Side-chain replacements in a minibinder for a Giardia ubiquitin-conjugating enzyme

The target is the ubiquitin-conjugating enzyme E2 of Giardia intestinalis.

Target sequence: MSISRLQSEFKRLQLMPPRYMFVDFDGIDLSEWEICMIGPASSPYEACLFHVHLSIGREYPISPPTITFNSRILHPNISDRGLVCPNLVNKDWTHTMGIQDLMELLQDILLTPRMEKAYLMDICAARLYASDVRALTQEMAKMSS

Starting minibinder: MSPEAKLLLKLLRMAKEASEAGNQDLKDKILKALKKNYGLDIGDISDYTDAELHQIALDKIRSM

In silico complex, binder last:
């Protein structure tokens, strides 16, 4: 685990956060990140607040973090326990990428779920997204009340 | 301050900073999130001091 790289990333993200997400922890244990994220406009997740956990492994940045939503979410690429599909996270990961690139990935998949079979983690959510996005939006509203 | 109140305060501060920087799109998205998730209707966020935002966060979380 590259501690100095994680320290630099944490400092930059605190000073210049991406527009719809920010780090939400004190930066003492850099192996476990808490991120708050706002769902993108024009999606079933619009204006929802999500609490996202990143578990940074010893091989970072060679290997990407494990990403888990601690907030309930109904999404094709996120399991019912909140695990973001590892195949999606690893797909284009390179050692030059970082936490900010993963935050952008999360925004992209919330806006446009990946419907390829290799990336599906919640079949019920995938069926609902494919057939009736309005009903998915209603189910998300019930979850956040 | 609880973790929930710190998060809410951070959102309020981000909305104020966006408003003052002229980034109306970001400000509106954050205000929409505040309304949806906390039931907070903030008028002109730039009218509030940081101390007032701090108190709003504390009062809201205590009421939840």
């Amino acid at each position: 685990m590259s501690i100095s790289r994680l320290q630099s990333e944490f400092k930059r993200l605190q000073l210049m956060p991406p527009r719809y997400m920010f780090v939400d922890f004190d930066g003492i244990d850099l192996s476990e990140w808490e991120i708050c994220m706002i769902g993108p406009a024009s999606s079933p997740y619009e204006a929802c607040l999500f609490h996202v956990h990143l578990s940074i492994g010893r091989e970072y940045p060679i290997s990407p973090p494990t990403i888990t939503f601690n907030s309930r979410i109904l999404h094709p690429n996120i399991s019912d326990r909140g695990l973001v599909c590892p195949n999606l996270v690893n797909k284009d990961w390179t050692h030059t990428m970082g936490i900010q690139d993963l935050m952008e990935l999360l925004q992209d998949i919330l806006l446009t779920p990946r419907m390829e079979k290799a990336y599906l983690m919640d079949i019920c959510a995938a069926r609902l997204y494919a057939s009736d996005v309005r009903a998915l939006t209603q189910e998300m509203a019930k979850m956040s009340s | 301050m609880s973790p929930e109140a710190k998060l809410l305060l951070k959102l309020l501060r981000m909305a104020k900073e966006a408003s003052e920087a002229g980034n109306q799109d970001l400000k509106d998205k954050i205000l929409k999130a505040l309304k949806k998730n906390y039931g907070l209707d903030i008028g002109d966020i730039s009218d509030y001091t940081d101390a007032e935002l701090h108190q709003i966060a504390l009062d809201k979380i205590r009421s939840m």

All structures and outcomes described here are computed predictions, and none has been tested by experiment.

Each trial modifies the template, the best design so far, which at first is the starting minibinder. The first puts glutamate in place of Asp25 and tyrosine in place of Lys27, both in the binder's second helix. Predicted binding is essentially unchanged, and neither replacement is kept. Glutamate carries the same charge as aspartate and makes the same salt bridge to target Arg19, while position 27 has no lasting contact with either side chain.

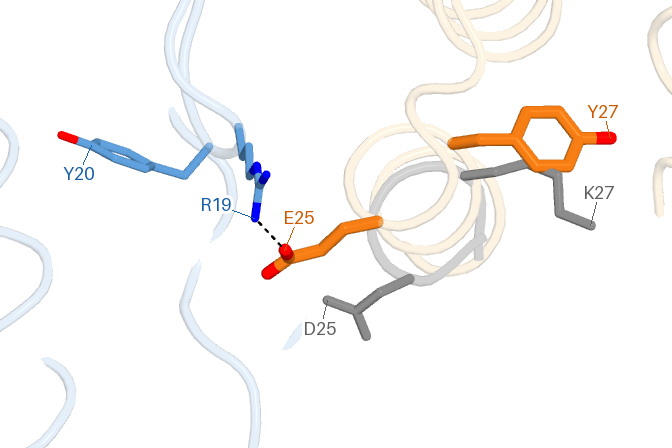
Glutamate in place of Asp25 and tyrosine in place of Lys27, with old side chains in gray, new ones in orange, and target Arg19 and Tyr20 in blue. Dashes in these pictures mark polar contacts in a single prediction; the text counts only contacts that most of the models share.

Glutamine in place of Asn37, in the second helix, is predicted to weaken binding. The asparagine hydrogen-bonds to the backbone of target Ala47 and Leu49 and rests against Leu49. With glutamine, the model finds no reliable placement for the binder. The amide is the same, but an extra methylene probably carries it out of register with backbone partners that have little freedom to follow. Asn37 stays.

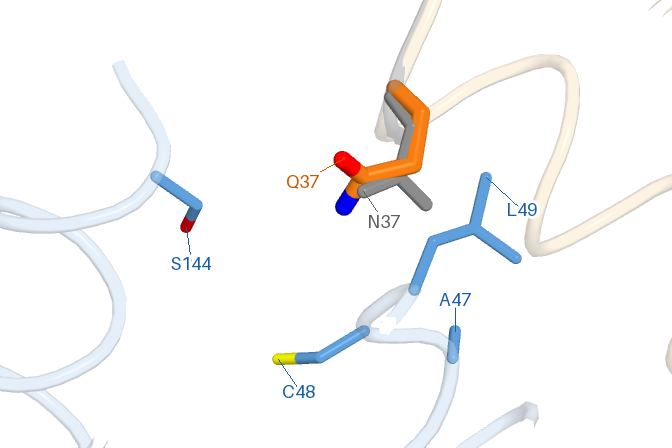
Glutamine in place of Asn37, overlaid on the template's pose, with target Ala47, Cys48, Leu49 and Ser144.

With glycine in place of Ala33, in the same helix, the design ranks lower and is set aside. The alanine methyl group lies against target Ile38, and without it the binding pose becomes uncertain. Glycine removes a hydrophobic contact and also tends to destabilize helices, so either effect could be responsible.

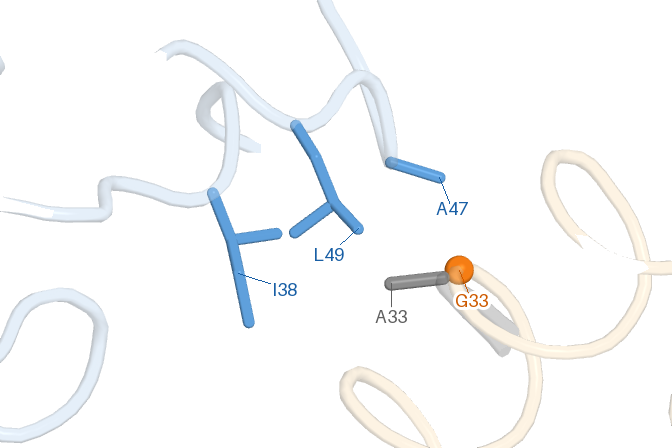
Glycine in place of Ala33, overlaid on the template's pose, with target Ile38, Ala47 and Leu49.

Leucine in place of Tyr38, further along that helix, leaves the ranking about where it was. The tyrosine contacts target Leu49, whereas the leucine meets target Tyr20 because the binder now sits differently. The similar rank therefore does not show that leucine can do the tyrosine's job. The template retains Tyr38.

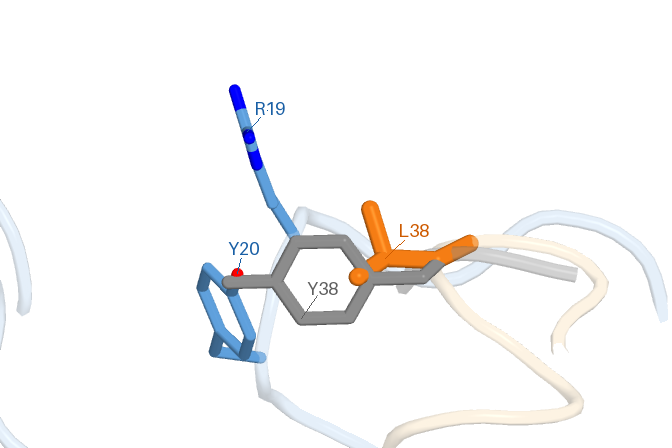
Leucine in place of Tyr38, with the template overlaid on the new pose and target Arg19 and Tyr20 shown.

The next trial alters the binder's first helix, with tyrosine in place of Leu7 and isoleucine in place of Met14. By the model, this variant is less likely to bind, and it is dropped. In the template both residues touch target Phe22, and Leu7 also reaches target Cys36 and His51. The variant has no dependable pose. A bulky ring at position 7 or a beta-branched side chain at 14 might fit poorly around Phe22, but the trial cannot separate them.

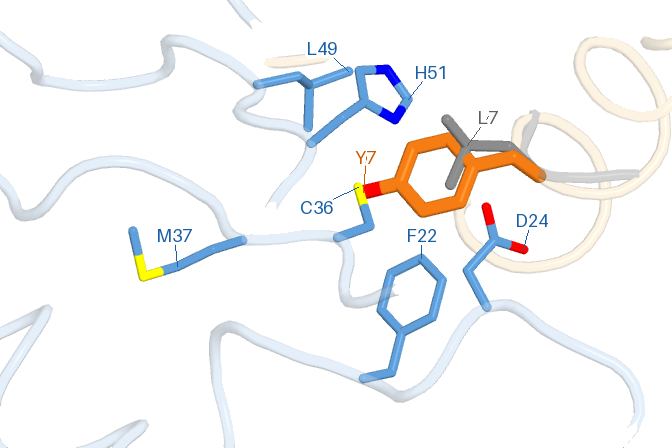
Tyrosine in place of Leu7, overlaid on the template's pose, with target residues including Phe22, Cys36 and His51.

Aspartate in place of Asn23, in the loop before the second helix, together with glutamate in place of Asp25, is predicted to strengthen binding greatly. Asn23 has no steady partner, but Asp23 forms a salt bridge to target Arg19, and Glu25 preserves the existing one. Binder Lys10 loses its hydrogen bond to the backbone of target Val23, and binder Leu26 leaves Arg19. Since Glu25 brought no gain in the first trial, the added carboxylate at 23 is the likelier cause, although the two may cooperate around the arginine's broad, positively charged tip. This variant becomes the template.

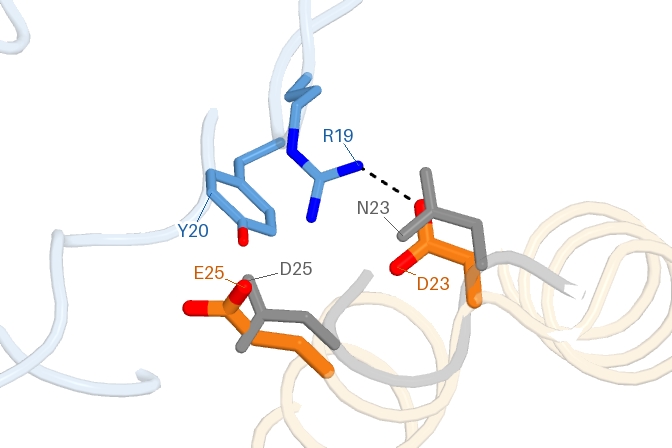
Aspartate in place of Asn23 and glutamate in place of Asp25, with target Arg19 and Tyr20.

Lysine in place of Leu7 makes little difference to predicted binding and is not kept. Like leucine, it lies against target Phe22 and Cys36, presumably using the hydrocarbon part of its long side chain. Contacts shift elsewhere, with binder Leu26 moving from target Tyr20 to Arg19, to no net advantage.

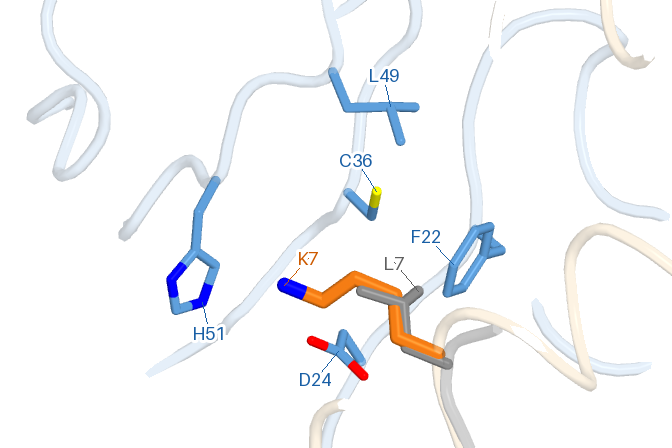
Lysine in place of Leu7, with target Phe22, Asp24, Cys36, Leu49 and His51.

Glycine in place of Leu7 and glutamine in place of Ile30, one in each helix, are predicted to impair binding severely. In the template, Leu7 covers target Phe22 and Cys36, and Ile30 just grazes target Ile38. The variant cannot be placed with confidence and is discarded. Both replacements remove hydrophobic surface, which could harm the interface or the binder's own fold.

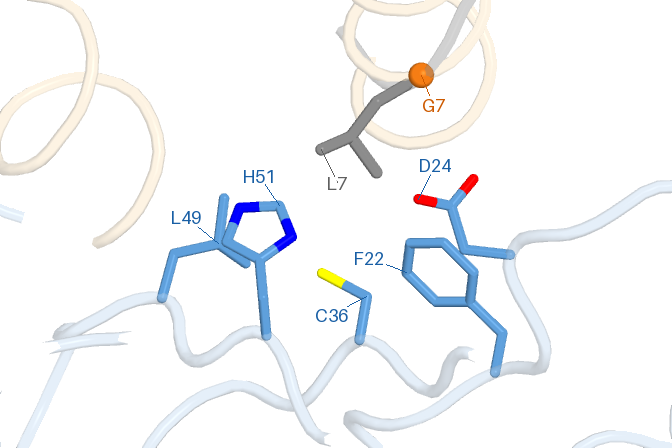
Glycine in place of Leu7, overlaid on the template's pose, with target residues including Phe22 and Cys36.

A variant with arginine in place of Leu7 and tyrosine in place of Ile45 ranks level with the template, which is retained. Arg7 keeps the contacts with target Phe22 and Cys36 and adds a salt bridge to target Asp24 and a hydrogen bond to target His51. Position 45, in a binder loop, has no regular contact before or after. The added interactions do not explain the unchanged rank.

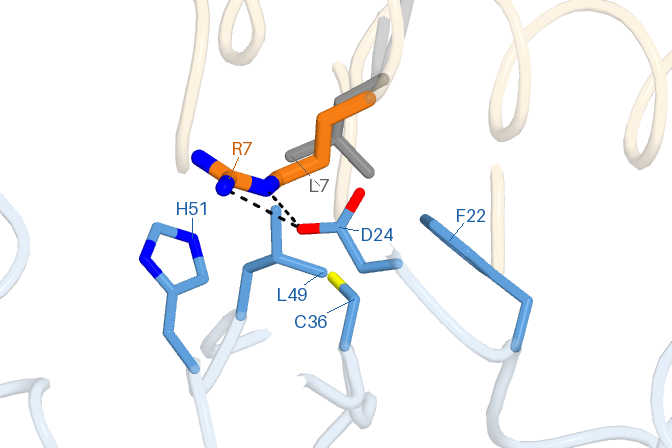
Arginine in place of Leu7, with target Phe22, Asp24, Cys36, Leu49 and His51.

Valine in place of Lys29, in the second helix, is predicted to improve binding. The lysine rests on target Tyr20, while the valine touches target Ala41 and Glu46 as well. A compact nonpolar group may fit better among these loop residues than a long charged one. The neighbors also adjust: binder Leu11 reaches target Ile38 and binder Glu25 hydrogen-bonds to Tyr20, although binder Ala33 leaves Ile38 and binder Asn37 loses its bond to the backbone of target Leu49. Val29 joins the template.

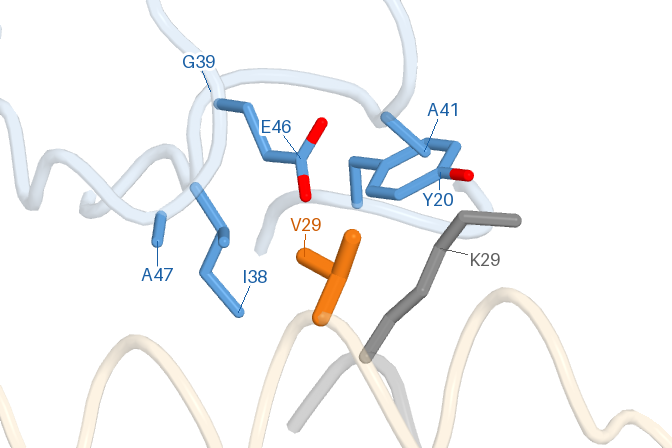
Valine in place of Lys29, with target residues including Tyr20, Ala41 and Glu46.

Glycine in place of Lys10, in the first helix, lowers the ranking. The lysine lies against target Phe22, which glycine can scarcely reach. New contacts from binder Met14 and Ile30 to target Ile38 apparently do not make up for the lost packing, or perhaps for a more flexible helix. Lys10 is retained.

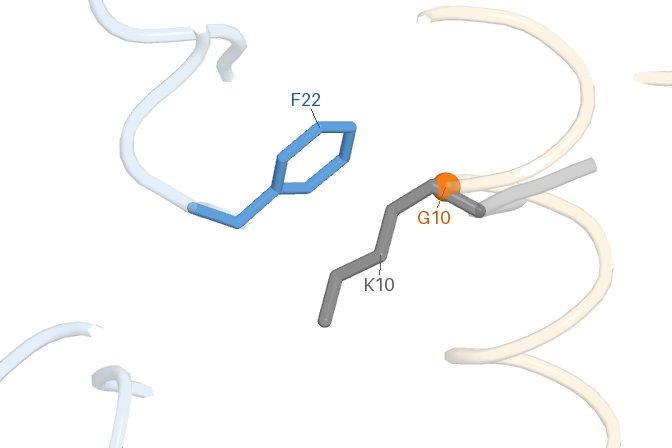
Glycine in place of Lys10, with target Phe22.

With arginine in place of both Leu7 and Leu26, the design is more likely to bind, by the model. Arg7 again adds a salt bridge to target Asp24 and a contact with target His51. In the second helix, Arg26 keeps the leucine's packing against target Arg19 and Tyr20 and donates a hydrogen bond to the Arg19 backbone, which a leucine side chain cannot do. Binder Ile30 and Ala33 settle onto target Ile38, while binder Glu25 gives up its bond to Tyr20. The earlier neutral result with Arg7 points toward Arg26, but neither is tested alone. Both enter the template.

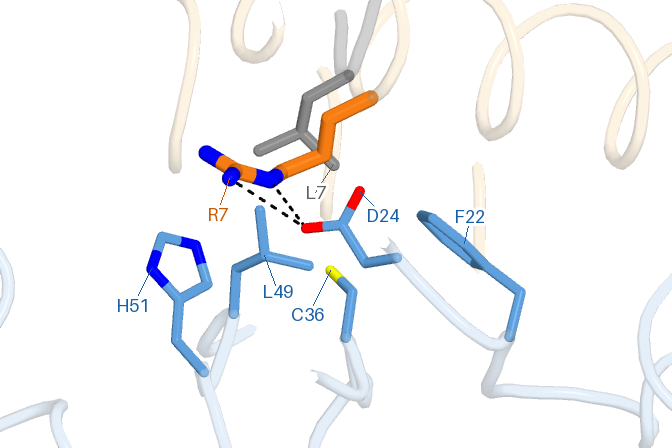
Arginine in place of Leu7, with target residues including Phe22, Asp24 and His51.

Arginine in place of Leu11, in the first helix, combined with leucine in place of Ile30, ranks far lower and is not kept. Leu11 sits on a hydrophobic patch of the target's strands formed by Phe22, Ile38 and Leu49. Arg11 no longer reaches Ile38, Leu30 only brushes it, and binder Arg7 loses its hold on target Phe22 and Asp24, the latter now pairing with binder Lys10. A charge on this nonpolar patch is a plausible cause, though the altered branching at position 30 may contribute.

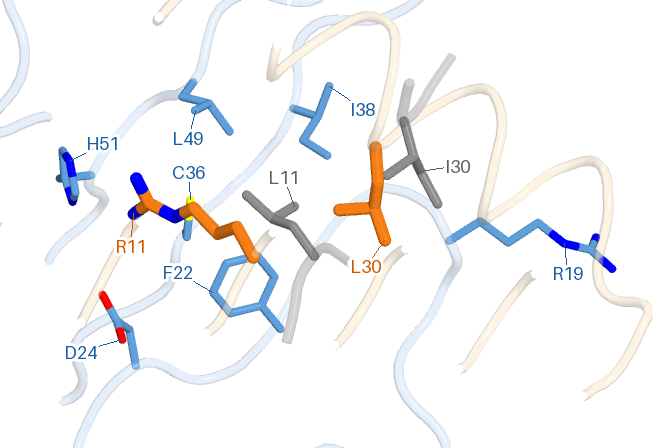
Arginine in place of Leu11 and leucine in place of Ile30, with target residues including Phe22, Asp24, Ile38 and Leu49.

Tryptophan in place of Asp23 and valine in place of Lys36 are predicted to weaken binding, so the template stands. Tryptophan forfeits the salt bridge to target Arg19 and finds no stable contact instead, and binder Arg26 loses its bond to that residue's backbone. In the second helix, valine touches target Ala47 as the lysine does. The lost charge pair is the more evident explanation, although valine is also a poorer helix former.

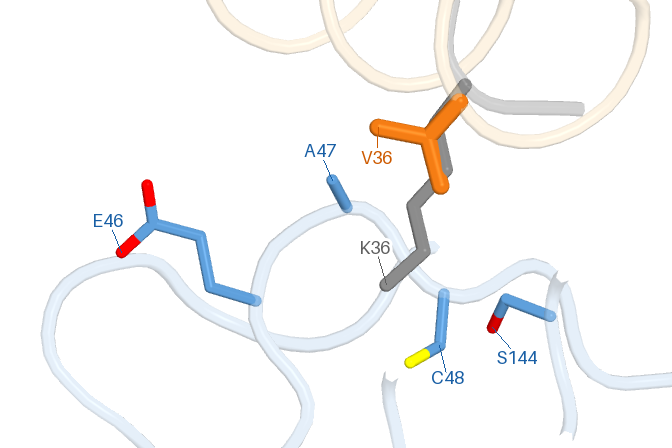
Valine in place of Lys36, with target Glu46, Ala47, Cys48 and Ser144.

Tryptophan in place of Glu25 is predicted to weaken binding sharply and is rejected. The glutamate by now only skims target Arg19 and Tyr20, whereas the indole presses against Arg19. Binder Arg26 leaves Tyr20 and trades its bond to the Arg19 backbone for bonds to the backbone of target Pro17 and Pro18, and binder Leu11 loses target Ile38. A hydrophobic group here seems to gain its own contact by disturbing more useful ones.

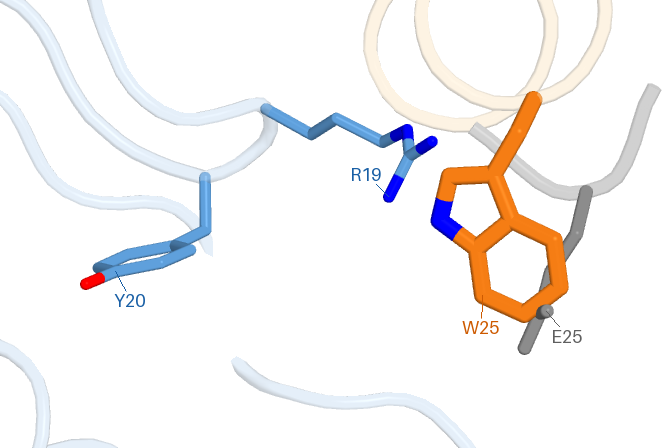
Tryptophan in place of Glu25, with target Arg19 and Tyr20.

Alanine in place of Arg7 and arginine in place of Glu25 leave predicted binding much the same, and neither is adopted. Ala7 touches only target Phe22, giving up Asp24, Cys36 and His51, while Arg25 is as marginal to target Arg19 and Tyr20 as the glutamate. Unless the replacements offset each other, neither the salt bridge from position 7 nor the negative charge at 25 is essential in this template.

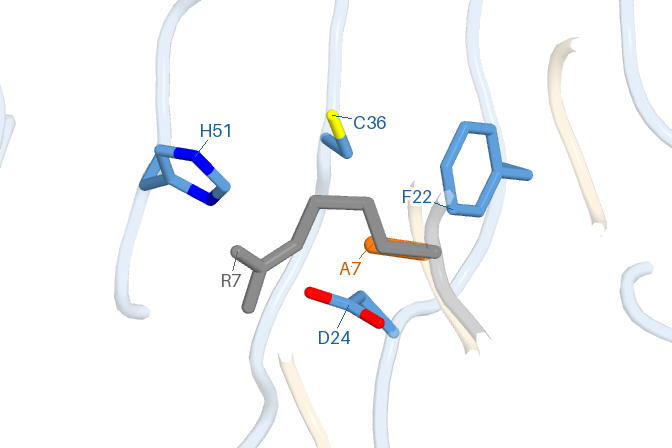
Alanine in place of Arg7, with target Phe22, Asp24, Cys36 and His51.

With histidine in place of Arg7 and valine in place of Glu25, the design ranks much lower and is set aside. His7 keeps most of the arginine's packing and meets target Asp24 through a hydrogen bond instead of a salt bridge. Val25 lies against target Arg19, and the rearrangement seen with tryptophan returns: binder Arg26 shifts to target Pro17 and Pro18, and binder Leu11 leaves target Ile38. The recurrence suggests that the hydrophobic residue at 25 is responsible, without excluding a part for histidine.

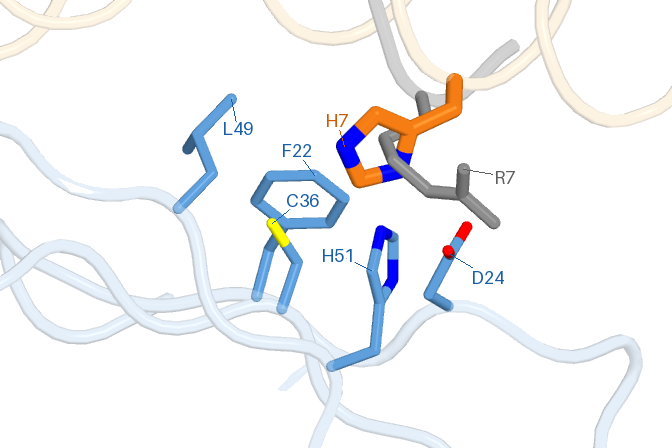
Histidine in place of Arg7, with target Phe22, Asp24, Cys36, Leu49 and His51.

The best design overall is the template carrying Arg7, Asp23, Glu25, Arg26 and Val29. It ranks far higher than the starting minibinder, and its interface is predicted with confidence.

Final sequence: MSPEAKRLLKLLRMAKEASEAGDQERKDVILKALKKNYGLDIGDISDYTDAELHQIALDKIRSM

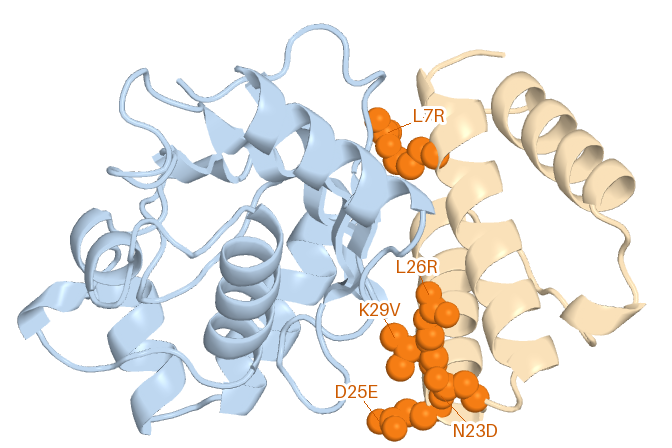
The final complex, with the target in pale blue, the binder in pale orange and the side chains that differ from the start as orange spheres.

The predictions favor a binder that covers target Phe22, Ile38 and Leu49 with nonpolar surface, supplied here by Leu11, Met14, Ile30, Ala33, Tyr38 and the stem of Lys10. Binder position 37 is better served by asparagine than by glutamine for bonding to the backbone of target Ala47 and Leu49, near where binder Lys32 pairs with target Glu46. Around target Arg19 and Tyr20, the favored combination is an acid at binder position 23, arginine at 26 and a compact hydrophobic residue at 29. Position 7 accepts leucine, lysine, arginine or alanine, each touching target Phe22, and position 25 appears to accept either charge.

The predictions disfavor hydrophobic side chains at binder position 25 and glycine at helical positions facing the target. On the less certain evidence of paired replacements, they also argue against an aromatic ring at 7, a charge at 11 and the loss of the acid at 23.